Client: The target is a TonB-dependent receptor plug from Bacteroidaceae.

Target sequence: MLRNLKLGGVILSLWCGGVQSSFAANAAGYEVVQQNGTCTGIVKDSTGETIIGASVLVKGTSNGTITGIDGDFSLRNVPQGSIIQISFVGYQTQEVKWTGTPLNIILKDDSKMLEEVVVVGSVRRKR

Starting minibinder: ENNDEKFEFFLKNAKKFSIEELEKLLKRLLKLRKKYDKDPDVKESIREELEIKIPIIKSVLKEKKKKKKKQ

The predicted pose of the binder on its target:
């Protein structure tokens, strides 16, 4: 049974929400309709150290996990194109779109109040 | 309300961790707390979150160690 009706029309009703062009490109490789998969990735800080215990949640759902000992995570039943929210205490929350490939997340420090003073003098003196 | 759900999510996932993973997670959280204790410009919400998450991990770790000794 060929279900290419989804390629031809069914999803089109939702395309108007965005540039829609993105799913046209995806149709080339994914069959999108069956793309619930396992979202994996690694979460690191800006120094390159992996972050254990970072929160990884599929935006708009209750599907989520926390990163393991190597900063890695695995989320099952994630639709491709989902927005993944990654957060950890003291770091900026990252939102990334999962397209079916492993995510490489780098969280930036968000522990300080709005203060530019952290800019090191070496930057000001060097070109 | 949402605070309960947020920390319950953290607890539920932490219970899935091994003792080694829990110890590493606890060590990371304690390192952050020590770092932030030295920095007066740290957001208060971060300190509050650490004060909640650290005991959660200690409790889970204590339970897992007790269960391991019993076996």
């Amino acid at each position: 049974m060929l279900r290419n009706l989804k390629l031809g029309g069914v999803i089109l009703s939702l395309w108007c929400g965005g540039v829609q062009s993105s799913f046209a490109a995806n149709a080339a490789g994914y069959e999108v309709v069956q793309q619930n998969g396992t979202c994996t990735g690694i979460v690191k800080d800006s120094t390159g150290e992996t972050i254990i215990g970072a929160s990884v949640l599929v935006k708009g759902t209750s599907n989520g996990t926390i990163t393991g000992i190597d900063g890695d995570f695995s989320l099952r039943n994630v639709p491709q194109g989902s927005i993944i929210q990654i957060s950890f205490v003291g770091y900026q929350t990252q939102e990334v779109k999962w397209t079916g490939t492993p995510l490489n997340i780098i969280l930036k420090d968000d522990s300080k109040m709005l203060e530019e003073v952290v800019v090191v003098g070496s930057v000001r003196r060097k070109r | 309300e949402n605070n309960d759900e947020k920390f319950e999510f953290f607890l539920k996932n932490a219970k899935k961790f091994s003792i080694e993973e829990l110890e590493k997670l606890l060590k990371r959280l304690l390192k952050l707390r020590k770092k932030y204790d030295k920095d007066p410009d740290v957001k208060e919400s971060i300190r509050e979150e650490l004060e909640i998450k650290i005991p959660i991990i200690k409790s889970v770790l204590k339970e897992k160690k007790k269960k391991k000794k019993k076996q």

Consultant: All structures and binding changes discussed here are computed, not measured.

Client: What does E21D+L25Y+L32Q do to the binder?

Consultant: Predicted binding is reduced. Asp21 still rests on target Ile69, while Tyr25 and Gln32 add hydrogen bonds to the backbones of target Gly53 and Val89. Those bonds may not repay the loss of two leucines, in helix 2, that suit the nonpolar surface around target Ile52 and Phe88.

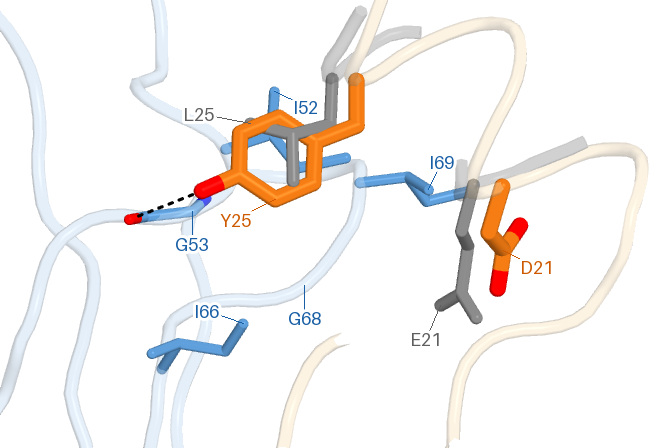
L25Y and E21D near target Ile52, Gly53 and Ile69, with old side chains gray, new ones orange and target residues blue. Dashes in these pictures mark polar contacts in a single prediction; the discussion ignores those that don't recur across predictions.

Client: And I46T+E48R+K53M, in helix 3?

Consultant: This variant is computed to be favorable and becomes the parent. Lys53 had no stable contact, but Met53 lies against target Val89, a plausible hydrophobic gain. Thr46 keeps only target Ser111 of the isoleucine's partners, and position 48 stays off the target. No substitution can be credited alone.

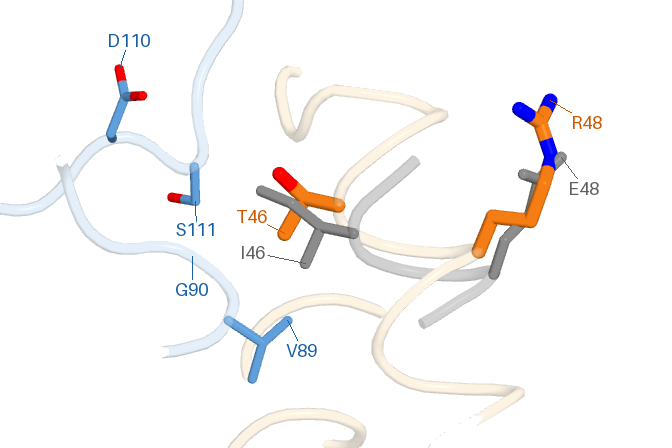
I46T and E48R with target Val89, Gly90, Asp110 and Ser111.

Client: What about D39Q+E49Y?

Consultant: It is expected to be a weaker binder. Asp39, in the loop between helices 2 and 3, forms a salt bridge with target Lys112 that neutral glutamine cannot, which may explain the decline. Tyr49 meets target Val89 just as the glutamate did.

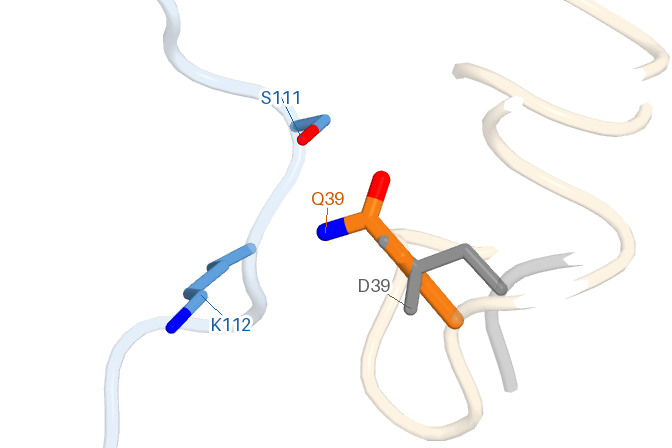
D39Q beside target Ser111 and Lys112.

Client: How does F9M+V42R fare?

Consultant: The pair is predicted to diminish binding. Phe9 in helix 1 spans target Ser55, Gly64 and Thr65, whereas methionine reaches only Ser55, so a flat ring seems to suit these strands. Arg42 leans on target Ser111, but the loop loses its bonds to target Lys112 and Met113.

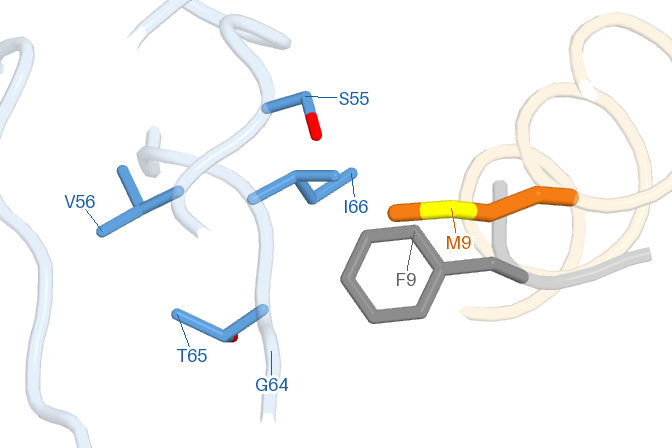
F9M by target Ser55, Gly64 and Thr65.

Client: Does D41N+L50E change anything?

Consultant: Predicted binding drops. Asn41 preserves the loop's backbone hydrogen bond with target Met113. The likelier cause is in helix 3, where Leu50 sat against target Val89 and the charged glutamate only grazes it.

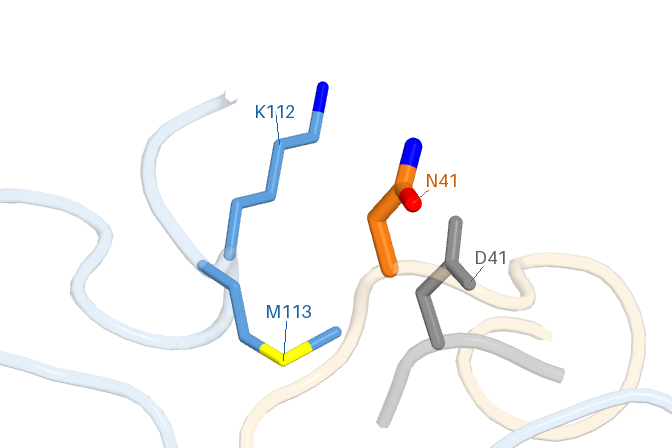
D41N with target Lys112 and Met113.

Client: What happens with E20R+K24A?

Consultant: Predicted binding is improved, and both substitutions are carried forward. Ala24 keeps the lysine's contact with target Ile69, while Arg20 hardly reaches that residue. Further along helix 2, Arg28 gains a hydrogen bond to target Tyr91 and Lys31 a salt bridge with target Glu49, so the helix may settle better.

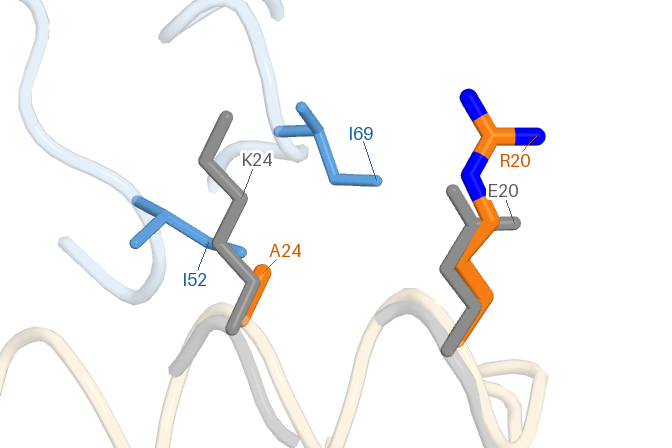
K24A and E20R near target Ile52 and Ile69.

Client: And F10D+L29A+K35N?

Consultant: That is computed to be strongly unfavorable, and no reliable bound arrangement emerges. In the parent, Phe10 contacts target Ile66, Leu29 contacts target Phe88, and Lys35 just brushes target Asp109. Removing two large hydrophobic side chains could undermine the interface or the binder's own fold.

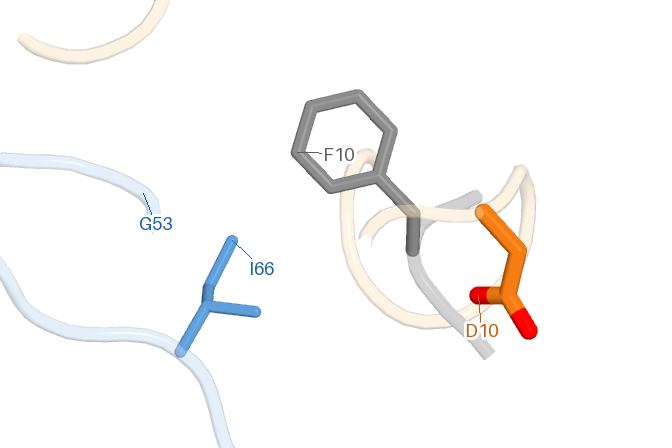
F10D near target Gly53 and Ile66, with the variant laid onto the parent's pose.

Client: What comes of E21S+K43P?

Consultant: A weaker binder is expected. Lys43 forms a salt bridge with target Asp110 and a backbone hydrogen bond with target Ser111. Proline, with neither a charge nor a backbone NH, holds no lasting contact, and the loop's bonds to target Lys112 and Met113 go too. Ser21 also largely lets go of target Ile69.

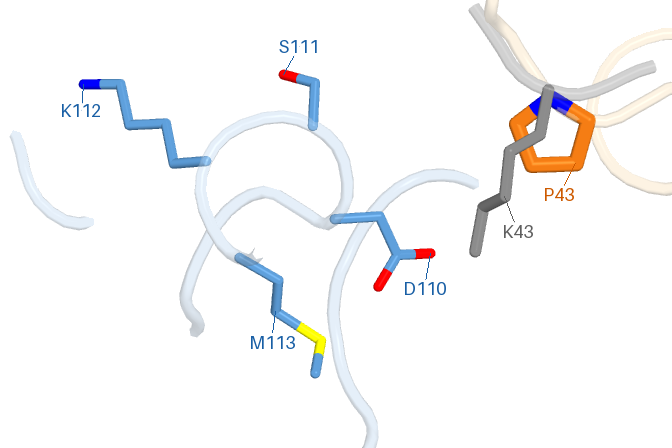
K43P alongside target Asp110, Ser111, Lys112 and Met113.

Client: How about E1S+D41G?

Consultant: This is predicted to boost binding, making it the new parent. The contacts do not explain why: position 1 stays off the target, and Gly41 keeps the same backbone bond to target Met113. Glycine may let the loop adopt its bound shape more easily.

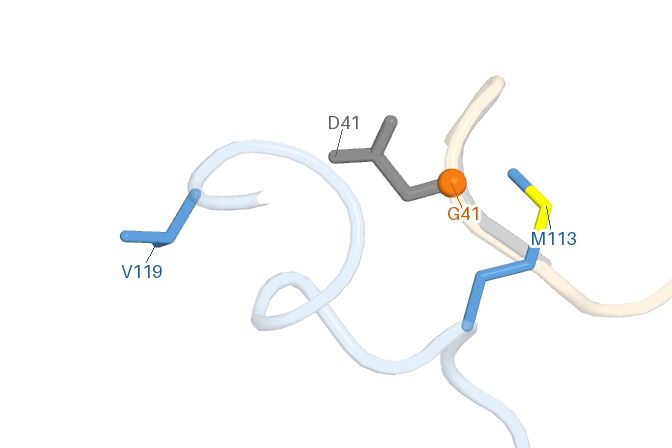
D41G with target Met113 and Val119.

Client: What does K31R+L50N give?

Consultant: Predicted binding is reduced. Arg31 retains the lysine's salt bridge with target Glu49, but Asn50 scarcely meets target Val89. As with glutamate there, a polar group seems a poor replacement for leucine.

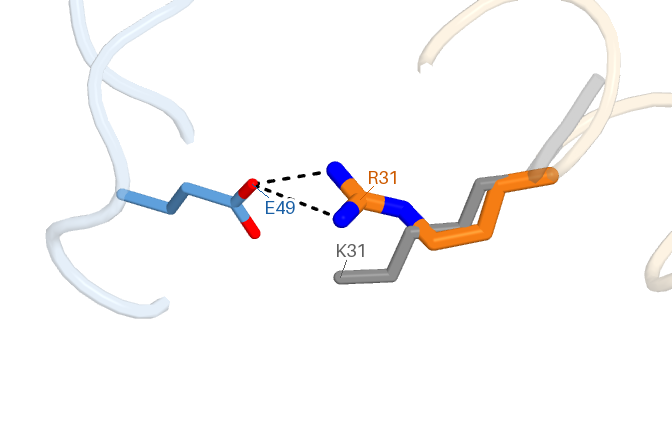
K31R facing target Glu49.

Client: And K31R+P40G?

Consultant: Predicted binding falls sharply. Arg31 again pairs with target Glu49, while Gly40 loses the proline's faint contact with target Met113. Helix 2 also sheds contacts with target Ile52, Gly53 and Ile69. Proline may matter by stiffening the loop, though the effect of Arg31 cannot be separated out.

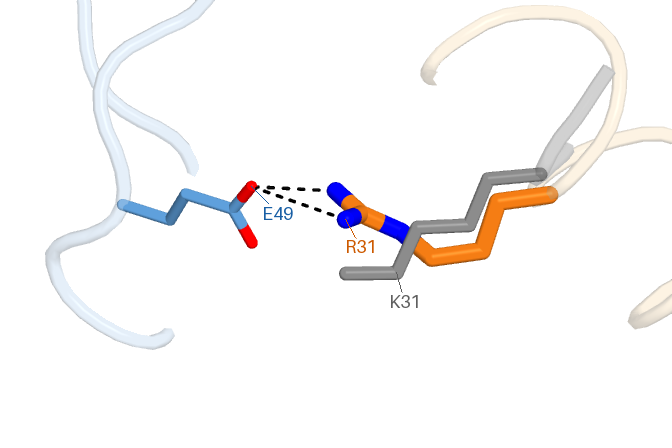
K31R and target Glu49.

Client: What is the result of N13H+K43R+M53Q?

Consultant: It is expected to be a much weaker binder, which the contacts do not explain. His13 keeps the asparagine's hold on target Thr65 and Ile66 and adds a hydrogen bond to the backbone of target Gly64. Arg43 retains the salt bridge with target Asp110, and Gln53, though more polar than methionine, still touches target Val89.

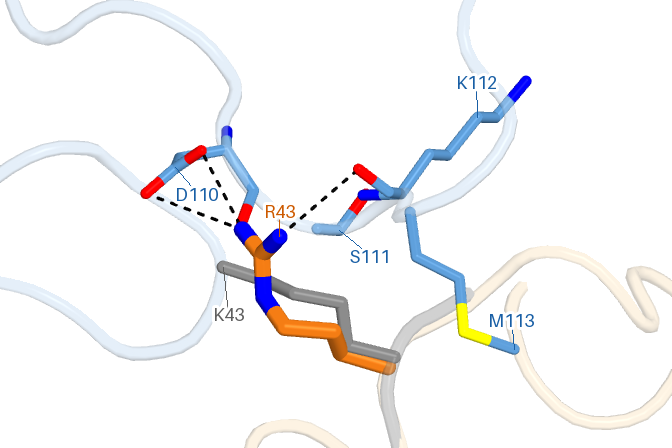
K43R among target Asp110, Ser111, Lys112 and Met113.

Client: What about N13H+T46I?

Consultant: This variant is computed to be unfavorable. His13 again bonds to target Gly64, and the restored Ile46 regains target Gly90, but Glu21 and Leu25 lose target Ile69 and Gly53. Both histidine variants fare worse, hinting that its extra bond does not pay for the bulkier ring.

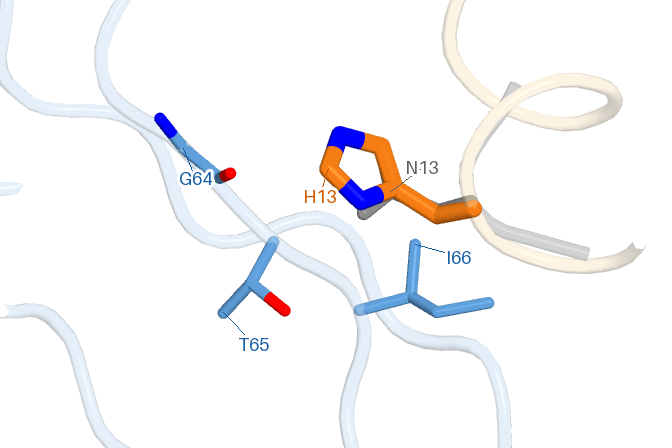
N13H by target Gly64, Thr65 and Ile66.

Client: How does R28L+Y36F+G41D turn out?

Consultant: It is predicted to diminish binding greatly. Arg28 forms salt bridges with target Asp45 and Glu49 and hydrogen bonds with target Tyr91 and the Thr50 backbone; leucine offers only nonpolar contact. Phe36 shifts from target Ser111 to Gly90, and Asp41 misses the bond to target Met113, so losses arise at two sites.

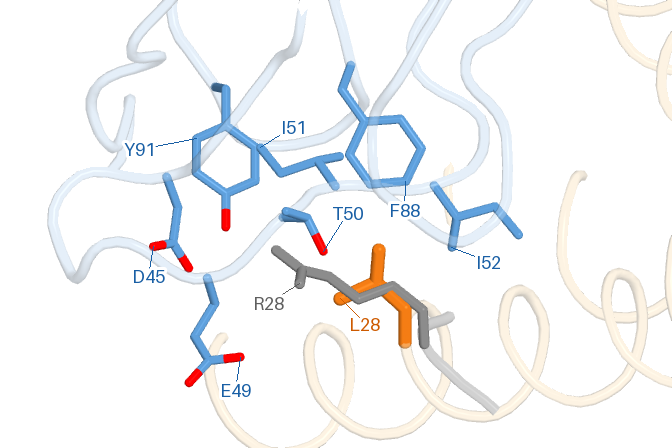
R28L amid target Asp45, Glu49, Thr50, Phe88 and Tyr91.

Client: And F17A+E49A?

Consultant: Predicted binding is greatly reduced. Phe17, in the loop after helix 1, covers target Ile52 and Ile66, and alanine reaches neither. The binder's Ala49 likewise keeps little of the glutamate's contact with target Val89. Both probably leave hydrophobic surface uncovered.

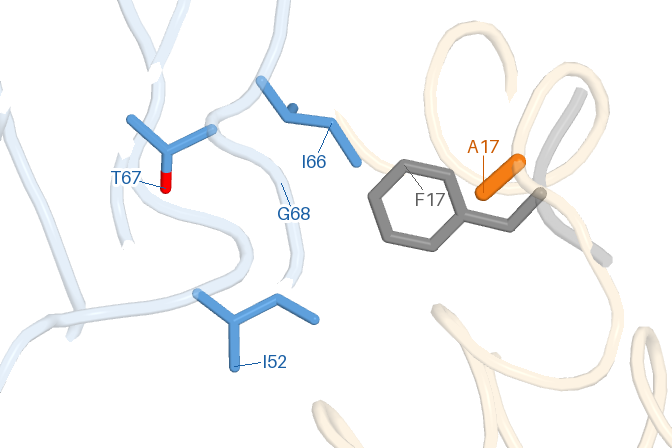
F17A near target Ile52, Ile66, Thr67 and Gly68.

Client: What does R28L+K43H do?

Consultant: A far weaker binder is expected. Leu28 lies against target Ile51, Ile52 and Phe88 without the arginine's polar network. His43, mostly uncharged, loses the salt bridge with target Asp110 and the backbone bond with target Ser111. Added nonpolar contact apparently cannot make up for these losses.

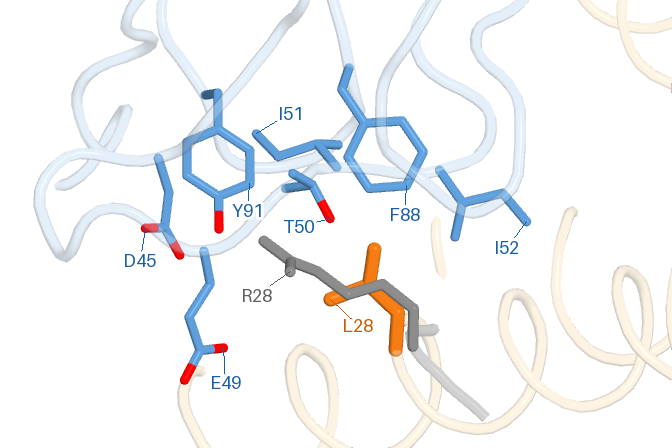
R28L with target Asp45, Glu49, Ile51, Ile52 and Phe88.

Client: How does F9K+L32M+L50A compare?

Consultant: It is computed to be highly unfavorable. Lys9 gives up the phenylalanine's contacts with the target strands, and Ala50 barely reaches target Val89. Met32 keeps target Phe88 and adds Val89, so suspicion falls on the other two, at positions where every replacement has accompanied a predicted decline.

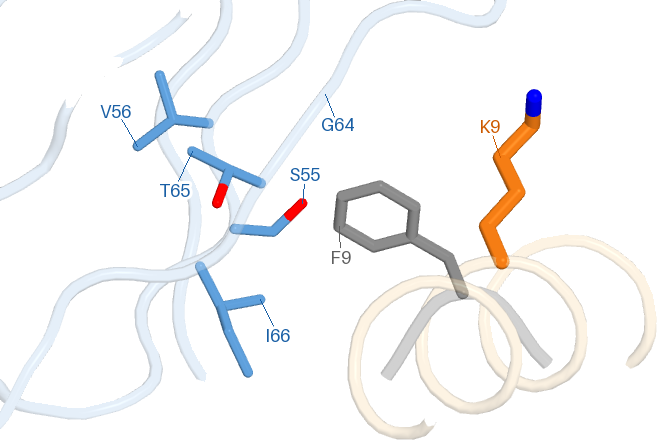
F9K by target Ser55, Gly64 and Thr65.

Client: And A14L+Y36H?

Consultant: Predicted binding declines steeply. His36 loses the tyrosine's contact with target Ser111, and Leu14 hardly touches target Ile66, like the alanine before it. Phe9 and Asn13 slip off target Ser55 and Thr65, so leucine's bulk may displace helix 1.

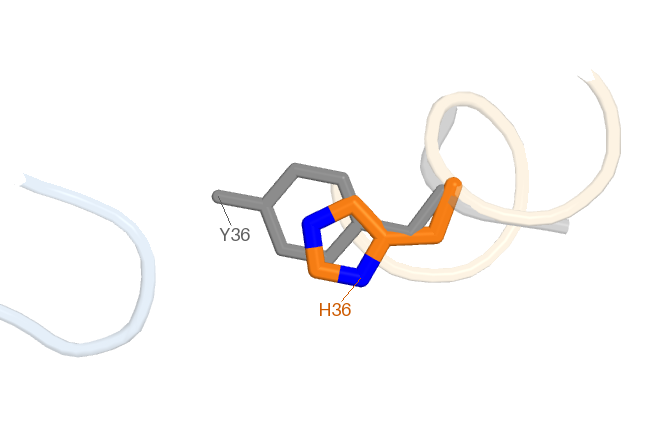
Y36H, with the parent laid onto the new pose and no target residue close enough to be drawn.

Client: Which design comes out best overall?

Consultant: The one combining I46T+E48R+K53M, E20R+K24A and E1S+D41G. Its interface is modelled with confidence, and it is predicted to bind far better than the starting design.

Its sequence is: SNNDEKFEFFLKNAKKFSIRELEALLKRLLKLRKKYDKDPGVKESTRRELEIMIPIIKSVLKEKKKKKKKQ

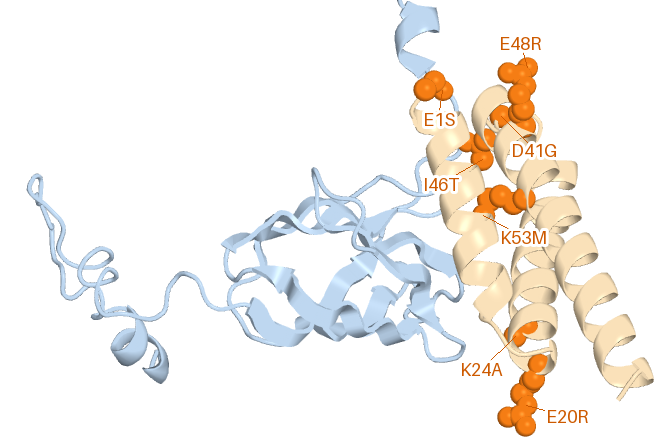
The whole final complex, with the target pale blue, the binder pale orange and side chains that differ from the start as orange spheres.

Client: So what does this target want from a binder?

Consultant: Since the substitutions come in groups, each position's role is an inference. The predictions favor hydrophobic cover: binder Phe9 on the target strands around Gly64, Phe10 and Phe17 by target Ile66, Leu25 on target Ile52, Leu29 and Leu32 on target Phe88, and Leu50 and Met53 on target Val89.

They also favor complementary charges: binder Arg28 between target Asp45 and Glu49, Lys43 at target Asp110, and Asp39 at target Lys112. The binder loop does best with Pro40, Gly41 and its backbone bonds to target Ser111 and Met113, preceded by Tyr36 against Ser111. Small side chains suffice at binder positions 24 and 46.

The predictions argue against shrinking the hydrophobic residues or making them polar, removing those charges, putting proline at 43, and adding bulk at 13 or 14. An extra hydrogen bond is no guarantee of better predicted binding.